Scientist: A conserved serine, which carries the phosphopantetheine arm of acyl carrier protein, sits within the site this minibinder covers.

The target is that protein: MNEAEILERIRAIFKENFAIEPERVTPDAHLFEDLDLDSIDAVDLAIKLQEMTGRRIKPEEFKSVRTVGDVIGAVESLLAAQG

The starting binder has 80 residues: PSRRKRELEREYDRLMGEFDGFLQSAIARYYPTGFFPRDRLARRRGEPVPELDEIAADFHATFGWFMRNLDELERRIAAA

A model of the two together, with the target as the first chain:
Amino acid sequence: MNEAEILERIRAIFKENFAIEPERVTPDAHLFEDLDLDSIDAVDLAIKLQEMTGRRIKPEEFKSVRTVGDVIGAVESLLAAQG
Amino acid sequence: PSRRKRELEREYDRLMGEFDGFLQSAIARYYPTGFFPRDRLARRRGEPVPELDEIAADFHATFGWFMRNLDELERRIAAA
């Protein structure tokens, strides 16, 4: 799965779960400052990403992820670990 | 690395493990109850639900505590 496919899946999650239009979901968008998510939304997002990848989100990701681009990178890392 | 740096790194790993436990416990406790969609709906409608707000506030406080303490340990490790 390439970066563009991951971004489109993330955009679908944001629209369906947070009512955020895909146009606002760009790699530079900050999850908390630009998209108005909070730490509870971060947990809900992590659950959706675990469903998408089949892999558990590590606690380090909660600490380091700030932008949609960071989310894409986290997903890429999880998919690469599958092999 | 110095003895102090190794000690701080062990403390960081321990606290990160505790953070993981907190996150997994919160998911296990609240995901089956429908907390996330109920809280989202209440916020979207502007119709606060005190029970959900209390849970959210407690979660935010604990999450914030972990973030601040992990950040502090990172700073101390970098300086050690």
């Amino acid at each position: 799965m390439n970066e563009a496919e991951i971004l489109e899946r993330i955009r679908a999650i944001f629209k369906e779960n947070f009512a955020i239009e895909p146009e606002r979901v760009t790699p530079d968008a900050h999850l908390f400052e630009d998209l108005d998510l909070d730490s509870i939304d971060a947990v809900d997002l992590a659950i959706k990403l675990q469903e998408m990848t089949g892999r558990r989100i590590k606690p380090e990701e909660f600490k380091s992820v700030r932008t949609v681009g960071d989310v894409i990178g986290a997903v890429e890392s999880l998919l690469a670990a599958q092999g | 690395p110095s003895r102090r740096k190794r000690e701080l790194e062990r403390e960081y790993d321990r606290l990160m493990g505790e953070f993981d436990g907190f996150l997994q416990s919160a998911i296990a406790r609240y995901y089956p109850t429908g907390f996330f969609p109920r809280d989202r709906l209440a916020r979207r409608r502007g119709e606060p639900v005190p029970e959900l707000d209390e849970i959210a506030a407690d979660f935010h406080a604990t999450f914030g505590w972990f973030m601040r303490n992990l950040d502090e340990l990172e700073r101390r490790i970098a300086a050690a």

How do they meet?

Colleague: That serine is the target's S39. Three binder helices cover it and the target's hydrophobic I40, V43, I47, P59 and F62, bordered by acidic D38, D41 and D44 and basic R56 and K63. All structures here are models, and all effects on binding are predicted by scoring them, with nothing measured.

Scientist: The first candidate changes the binder's L to F at position 23, R to L at 40, R to Y at 43 and F to V at 59. What happens?

Colleague: A large predicted loss, with no reliable pose. The original arginines pair with the target's D44 and D41, while binder L23 and F59 cover hydrophobic surface. Charge pairing and packing may both suffer.

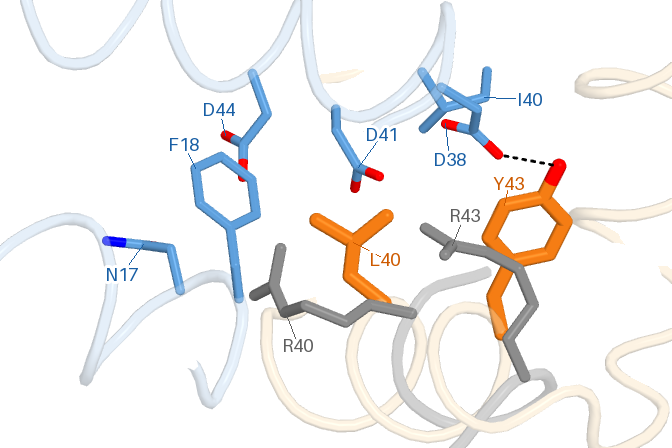
R to L at position 40 and R to Y at 43, with old side chains gray, new ones orange and target residues, including D41 and D44, blue. The close-ups each come from a single predicted structure, whose polar contacts are dashed; the text goes by what most predictions agree on, which may be fewer bonds.

Scientist: What about D to S at position 20, R to K at 40, F to Y at 59 and F to Q at 63?

Colleague: It scores far below the start and cannot be placed confidently. It removes the acid that pairs with target R56 and makes two groups over target S39 more polar, but neither effect is isolated.

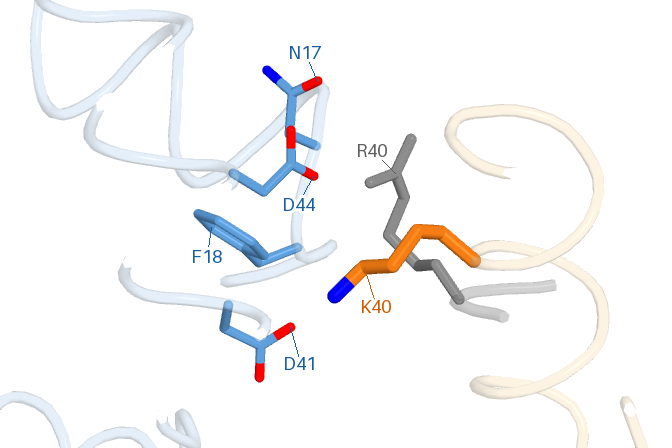
R to K at position 40, laid onto the earlier pose, near target N17, F18, D41 and D44.

Scientist: And I to L at position 27, F to I at 36, F to L at 59 and L to V at 70?

Colleague: The calculation strongly disfavors it, and the pose is uncertain. Binder F36 and F59 originally both cover target I40 and V43. Every replacement remains hydrophobic, so size and shape probably matter.

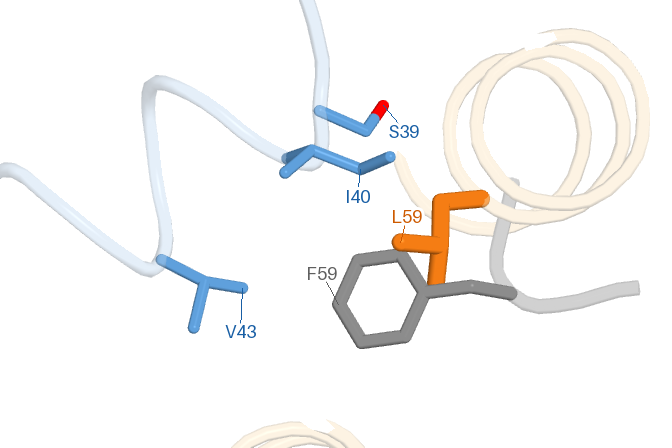
F to L at position 59, beside target S39, I40 and V43.

Scientist: How do M to K at position 16 and L to V at 23 fare?

Colleague: They are predicted to diminish binding sharply, leaving no dependable pose. Both original residues rest on target P59 from the first helix. Adding a charge and shortening a side chain may spoil that packing.

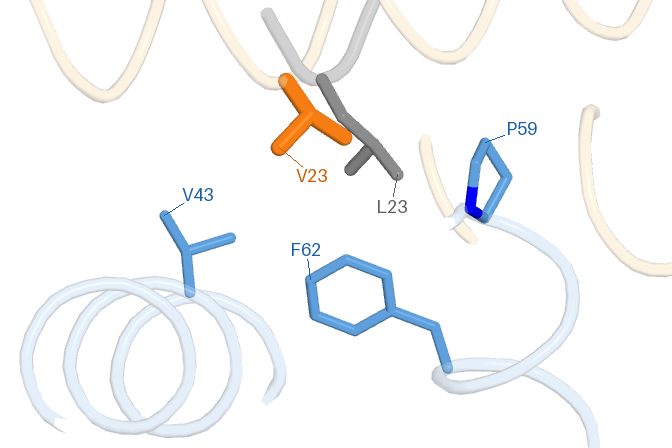
L to V at position 23, with target V43, P59 and F62.

Scientist: Take F to V at position 19, F to V at 35, F to Y at 36 and E to K at 74.

Colleague: That gives a large predicted loss, with no trustworthy new contacts. The valines replace rings lying against target P59, F62 and I40, and the lysine may repel target K63, which the glutamate attracts.

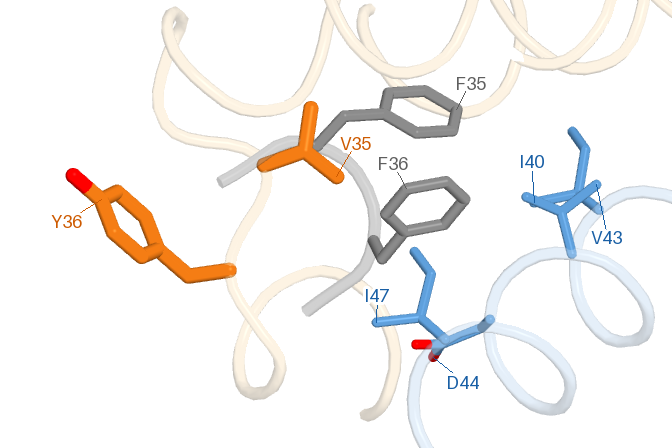
F to Y at position 36 and F to V at 35, laid onto the earlier pose, near target I40, V43, D44 and I47.

Scientist: What of G to R at position 17 and D to Y at 39?

Colleague: A large predicted gain, making this the best design so far. Binder D39, on the second helix, only grazes target I40, whereas tyrosine packs against target I40 and D38 and hydrogen-bonds to the latter. Removing an acid beside an acidic patch plausibly helps too. Binder R43 also gains a hydrogen bond to the target's D36 backbone, and binder R44 reaches target A19. The new R17 makes no steady contact, though it could contribute by stabilizing its helix.

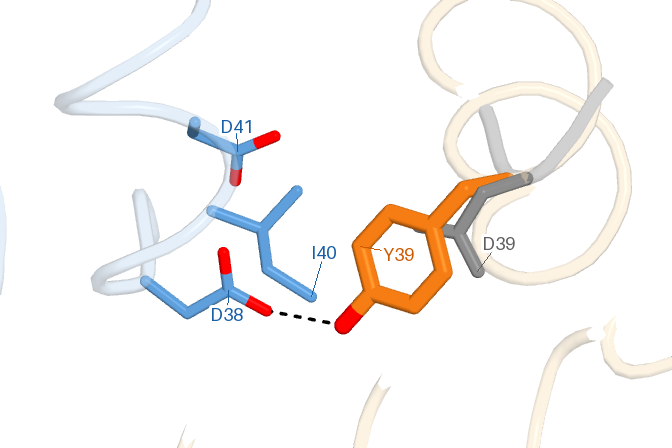
D to Y at position 39, with target D38, I40 and D41.

Scientist: Keeping those, what follows from Y to H at position 12, Y to W at 31, R to V at 44 and F to R at 63?

Colleague: The candidate is far inferior by the score. Binder position 31 loses its hydrogen bond to target E51, position 44 leaves target A19, and position 63 leaves target F62. Binder R40 also switches partners. Putting a charge at a hydrophobic contact may be costly.

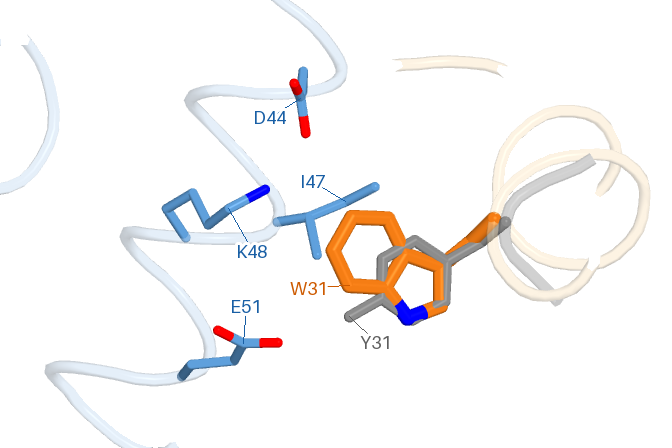
Y to W at position 31, near target I47 and E51.

Scientist: How about A to F at position 26, P to K at 48, A to K at 61 and D to N at 71?

Colleague: It scores above the best design so far, and all four mutations carry forward. Only position 71 steadily touches the target, trading a salt bridge with its K63 for a hydrogen bond. Binder R43 gains packing against target D38, while binder H60 loses it and binder L23 leaves target P59. These shifts don't clearly explain the gain.

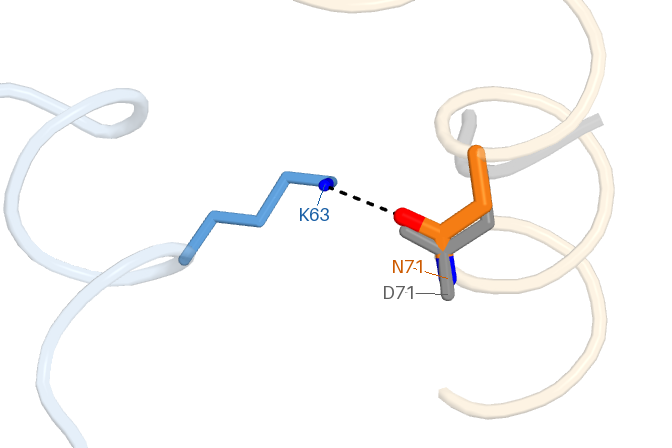
D to N at position 71, beside target K63.

Scientist: Consider L to I at position 23, F to H at 36, R to N at 43 and E to G at 74.

Colleague: That is heavily disfavored by the calculation. The histidine hydrogen-bonds to target D41 and D44 but gives up target V43 and I47. Binder R43's salt bridges to target D36, D38 and D41 vanish, as does binder E74's to target K63. The new hydrogen bonds apparently cannot compensate.

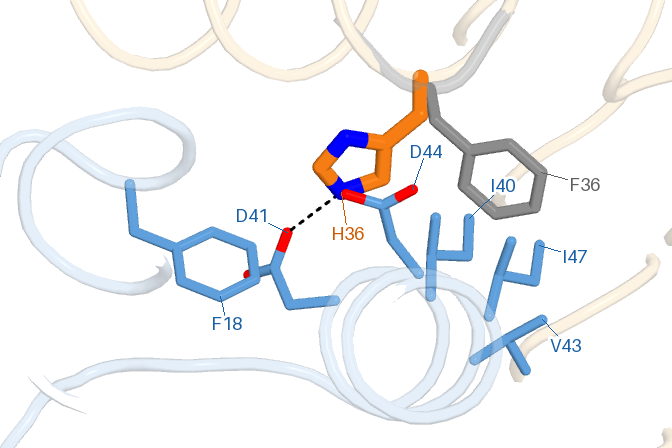
F to H at position 36, among target I40, D41, V43, D44 and I47.

Scientist: And Q to S at position 24, I to A at 27, R to K at 40 and F to M at 63?

Colleague: It scores about level and isn't kept. The serine hydrogen-bonds to target R56, and the alanine retains target I47 but loses V43. Lysine preserves the salt bridge to target D41 without arginine's backbone hydrogen bonds, and methionine still covers target S39 and F62. Enough of the original chemistry seems to survive.

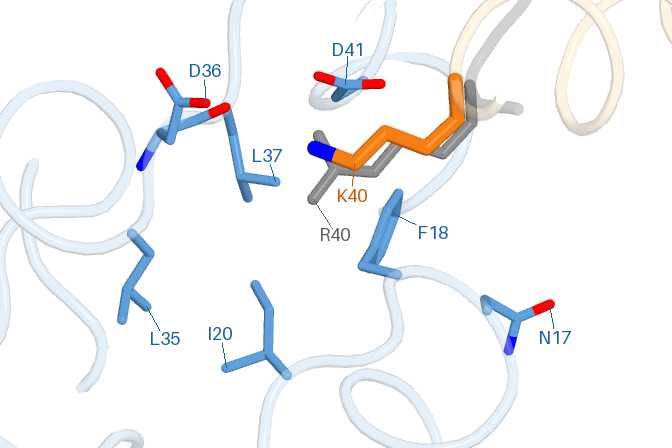
R to K at position 40, near target F18, D36 and D41.

Scientist: What do Q to R at position 24 and F to L at 63 do?

Colleague: Predicted binding is essentially unchanged, so the best design so far stands. The arginine still lies against target R56, now bringing like charges together, and leucine only brushes target S39 and F62. Both positions appear to have some latitude.

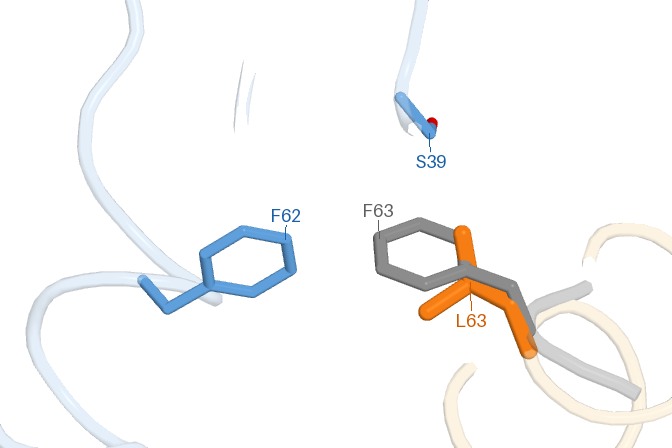
F to L at position 63, with target S39 and F62.

Scientist: Suppose the mutations are D to R at position 20, Y to F at 39, R to F at 44 and F to I at 59.

Colleague: They are predicted to diminish binding greatly. Binder position 20 loses its salt bridge to target R56. Without the hydroxyl, position 39 keeps target I40 but loses D38. Position 44 scarcely reaches target A19, and the isoleucine misses target S39 and V43. Any of these could contribute.

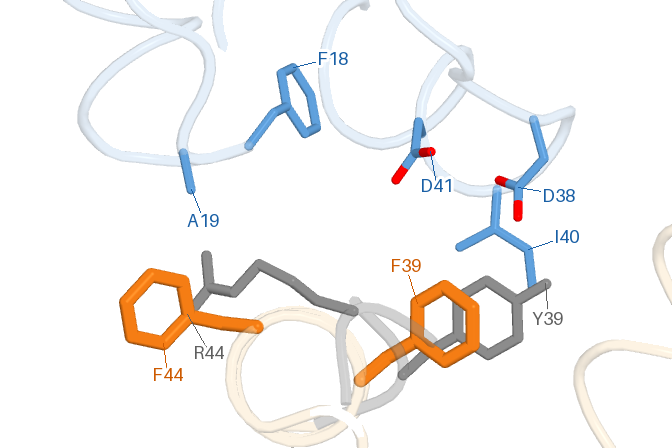
Y to F at position 39 and R to F at 44, near target A19, D38 and I40.

Scientist: What about F to I at position 35 with M to F at 67?

Colleague: The pair scores far below the best design so far. Binder position 35 loses its hold on target I40, while position 67 still meets target K63. Uncovering I40 is a plausible cause, though the bulkier ring at 67 could also matter.

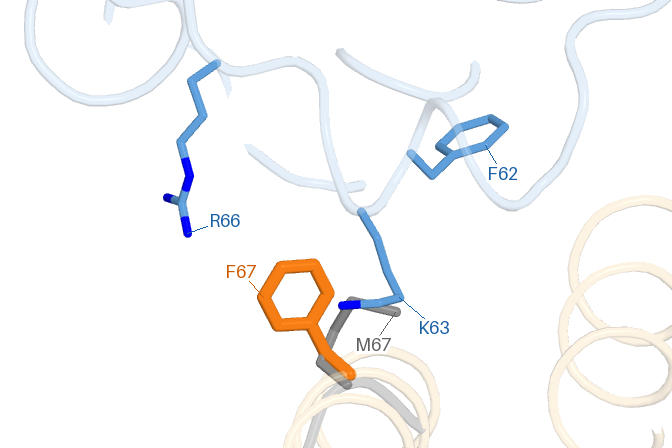
M to F at position 67, with target F62, K63 and R66.

Scientist: And F to I at position 59 with L to Y at 70?

Colleague: The predicted loss is large. The tyrosine keeps leucine's contact with target K63. The isoleucine touches target I40 and V43 but no longer S39, and extra packing from binder A56 and F63 apparently doesn't make up the difference.

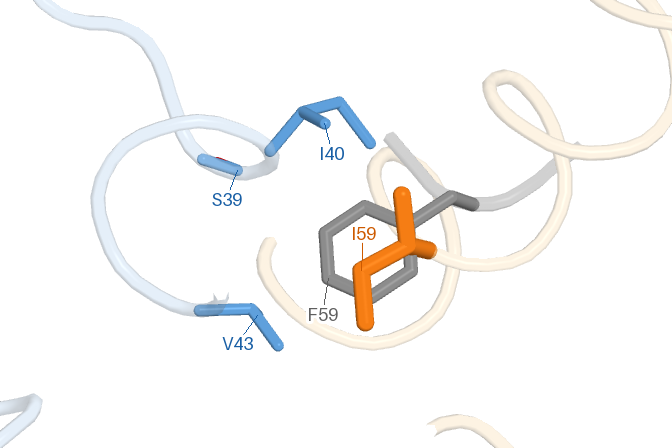
F to I at position 59, beside target S39, I40 and V43.

Scientist: How does a candidate do with Y to E at position 31, F to H at 63, N to R at 69 and N to D at 71?

Colleague: It roughly ties and isn't adopted. Binder position 31 loses its hydrogen bond to target E51 and position 63 leaves target F62, while position 71 regains its salt bridge to target K63. The arginine has no steady partner. These effects may be small or may cancel.

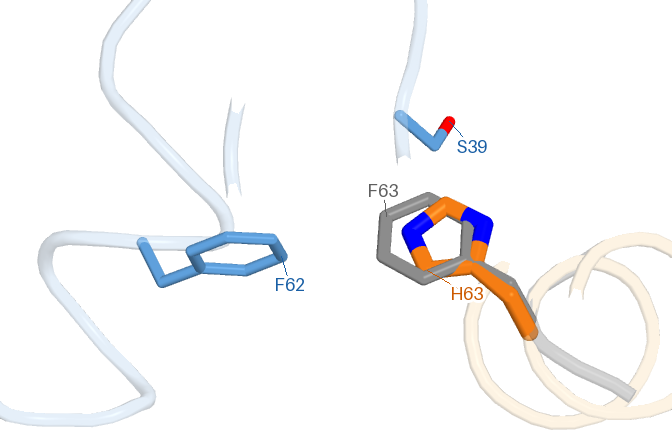
F to H at position 63, near target S39 and F62.

Scientist: What of Y to L at position 31 and M to H at 67?

Colleague: That is inferior by the score. The two positions still touch target I47 and K63, respectively. The hydrogen bond to target E51 goes, but the previous candidate tolerates that, so the contacts leave this loss unexplained.

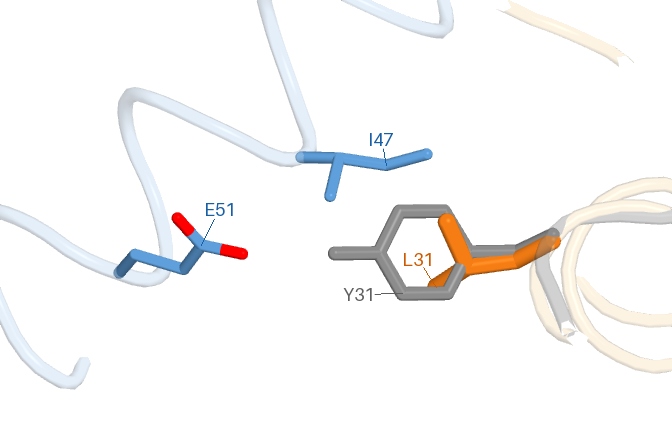
Y to L at position 31, with target I47 and E51.

Scientist: Take Y to I at position 12 and F to L at 59.

Colleague: The calculation strongly disfavors it. Binder Y12 has only a glancing contact with target K63 to lose. Leucine, like isoleucine, misses target S39, and packing against target F62, D38 and A19 thins elsewhere. This again suggests that the ring at 59 matters, although it is never changed alone.

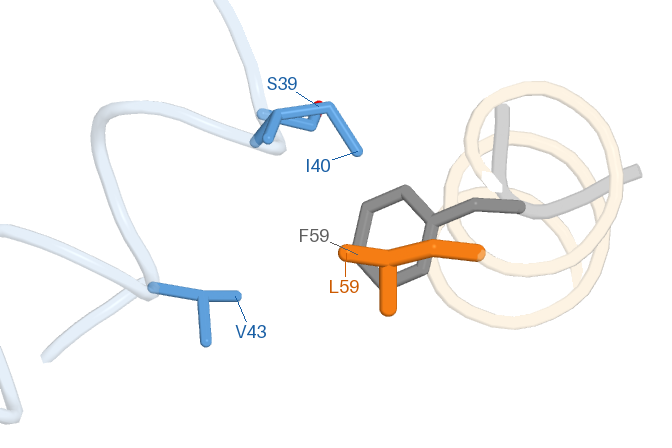
F to L at position 59, near target S39, I40 and V43.

Scientist: And F to K at position 35, Y to K at 39, R to M at 40 and M to E at 67?

Colleague: A large predicted loss, with a shifted pose. Neither lysine keeps the aromatic contact with target I40, and the hydrogen bond to target D38 disappears. Methionine touches target D41 but cannot pair with its charge, and the glutamate hardly reaches target K63. The second helix seems to lose much of its grip.

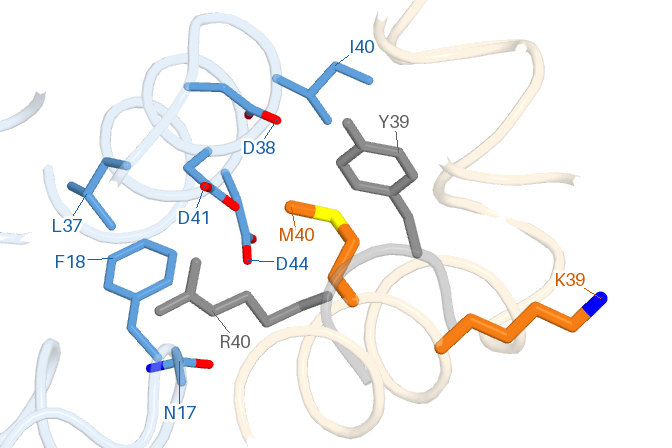
R to M at position 40 and Y to K at 39, near target F18, D38, I40 and D41.

Scientist: Which design is best overall?

Colleague: This one: PSRRKRELEREYDRLMREFDGFLQSFIARYYPTGFFPRYRLARRRGEKVPELDEIAADFHKTFGWFMRNLNELERRIAAA

It carries G to R at position 17, A to F at 26, D to Y at 39, P to K at 48, A to K at 61 and D to N at 71. It scores far above the start, with a confidently predicted interface.

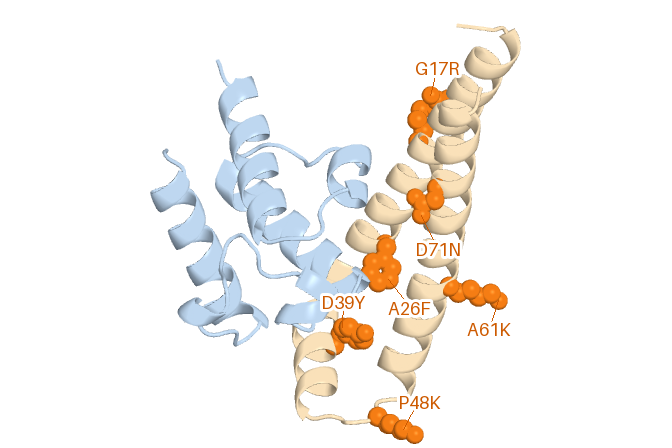
The final complex, with the target pale blue, the binder pale orange and side chains that differ from the start as orange spheres.

Scientist: So what does this target want from a binder?

Colleague: The predictions favor aromatic cover around the target's I40, from binder F35, F36, Y39 and F59, with F59 also reaching target S39 and Y39 hydrogen-bonding to target D38. Binder M16, F19 and L23 supply hydrophobic packing around target P59 and F62. At the edges, the predictions favor complementary charges: binder R43 and either arginine or lysine at 40 facing the acidic patch, and binder D20 and E74 facing target R56 and K63.

Binder positions 24 and 63 seem more forgiving, though arginine at 63 accompanies a large predicted loss. Since the mutations come in groups, each preference is an inference. The pattern argues against replacing the central rings with smaller or charged side chains, even when the smaller ones remain hydrophobic, and against removing those complementary charges.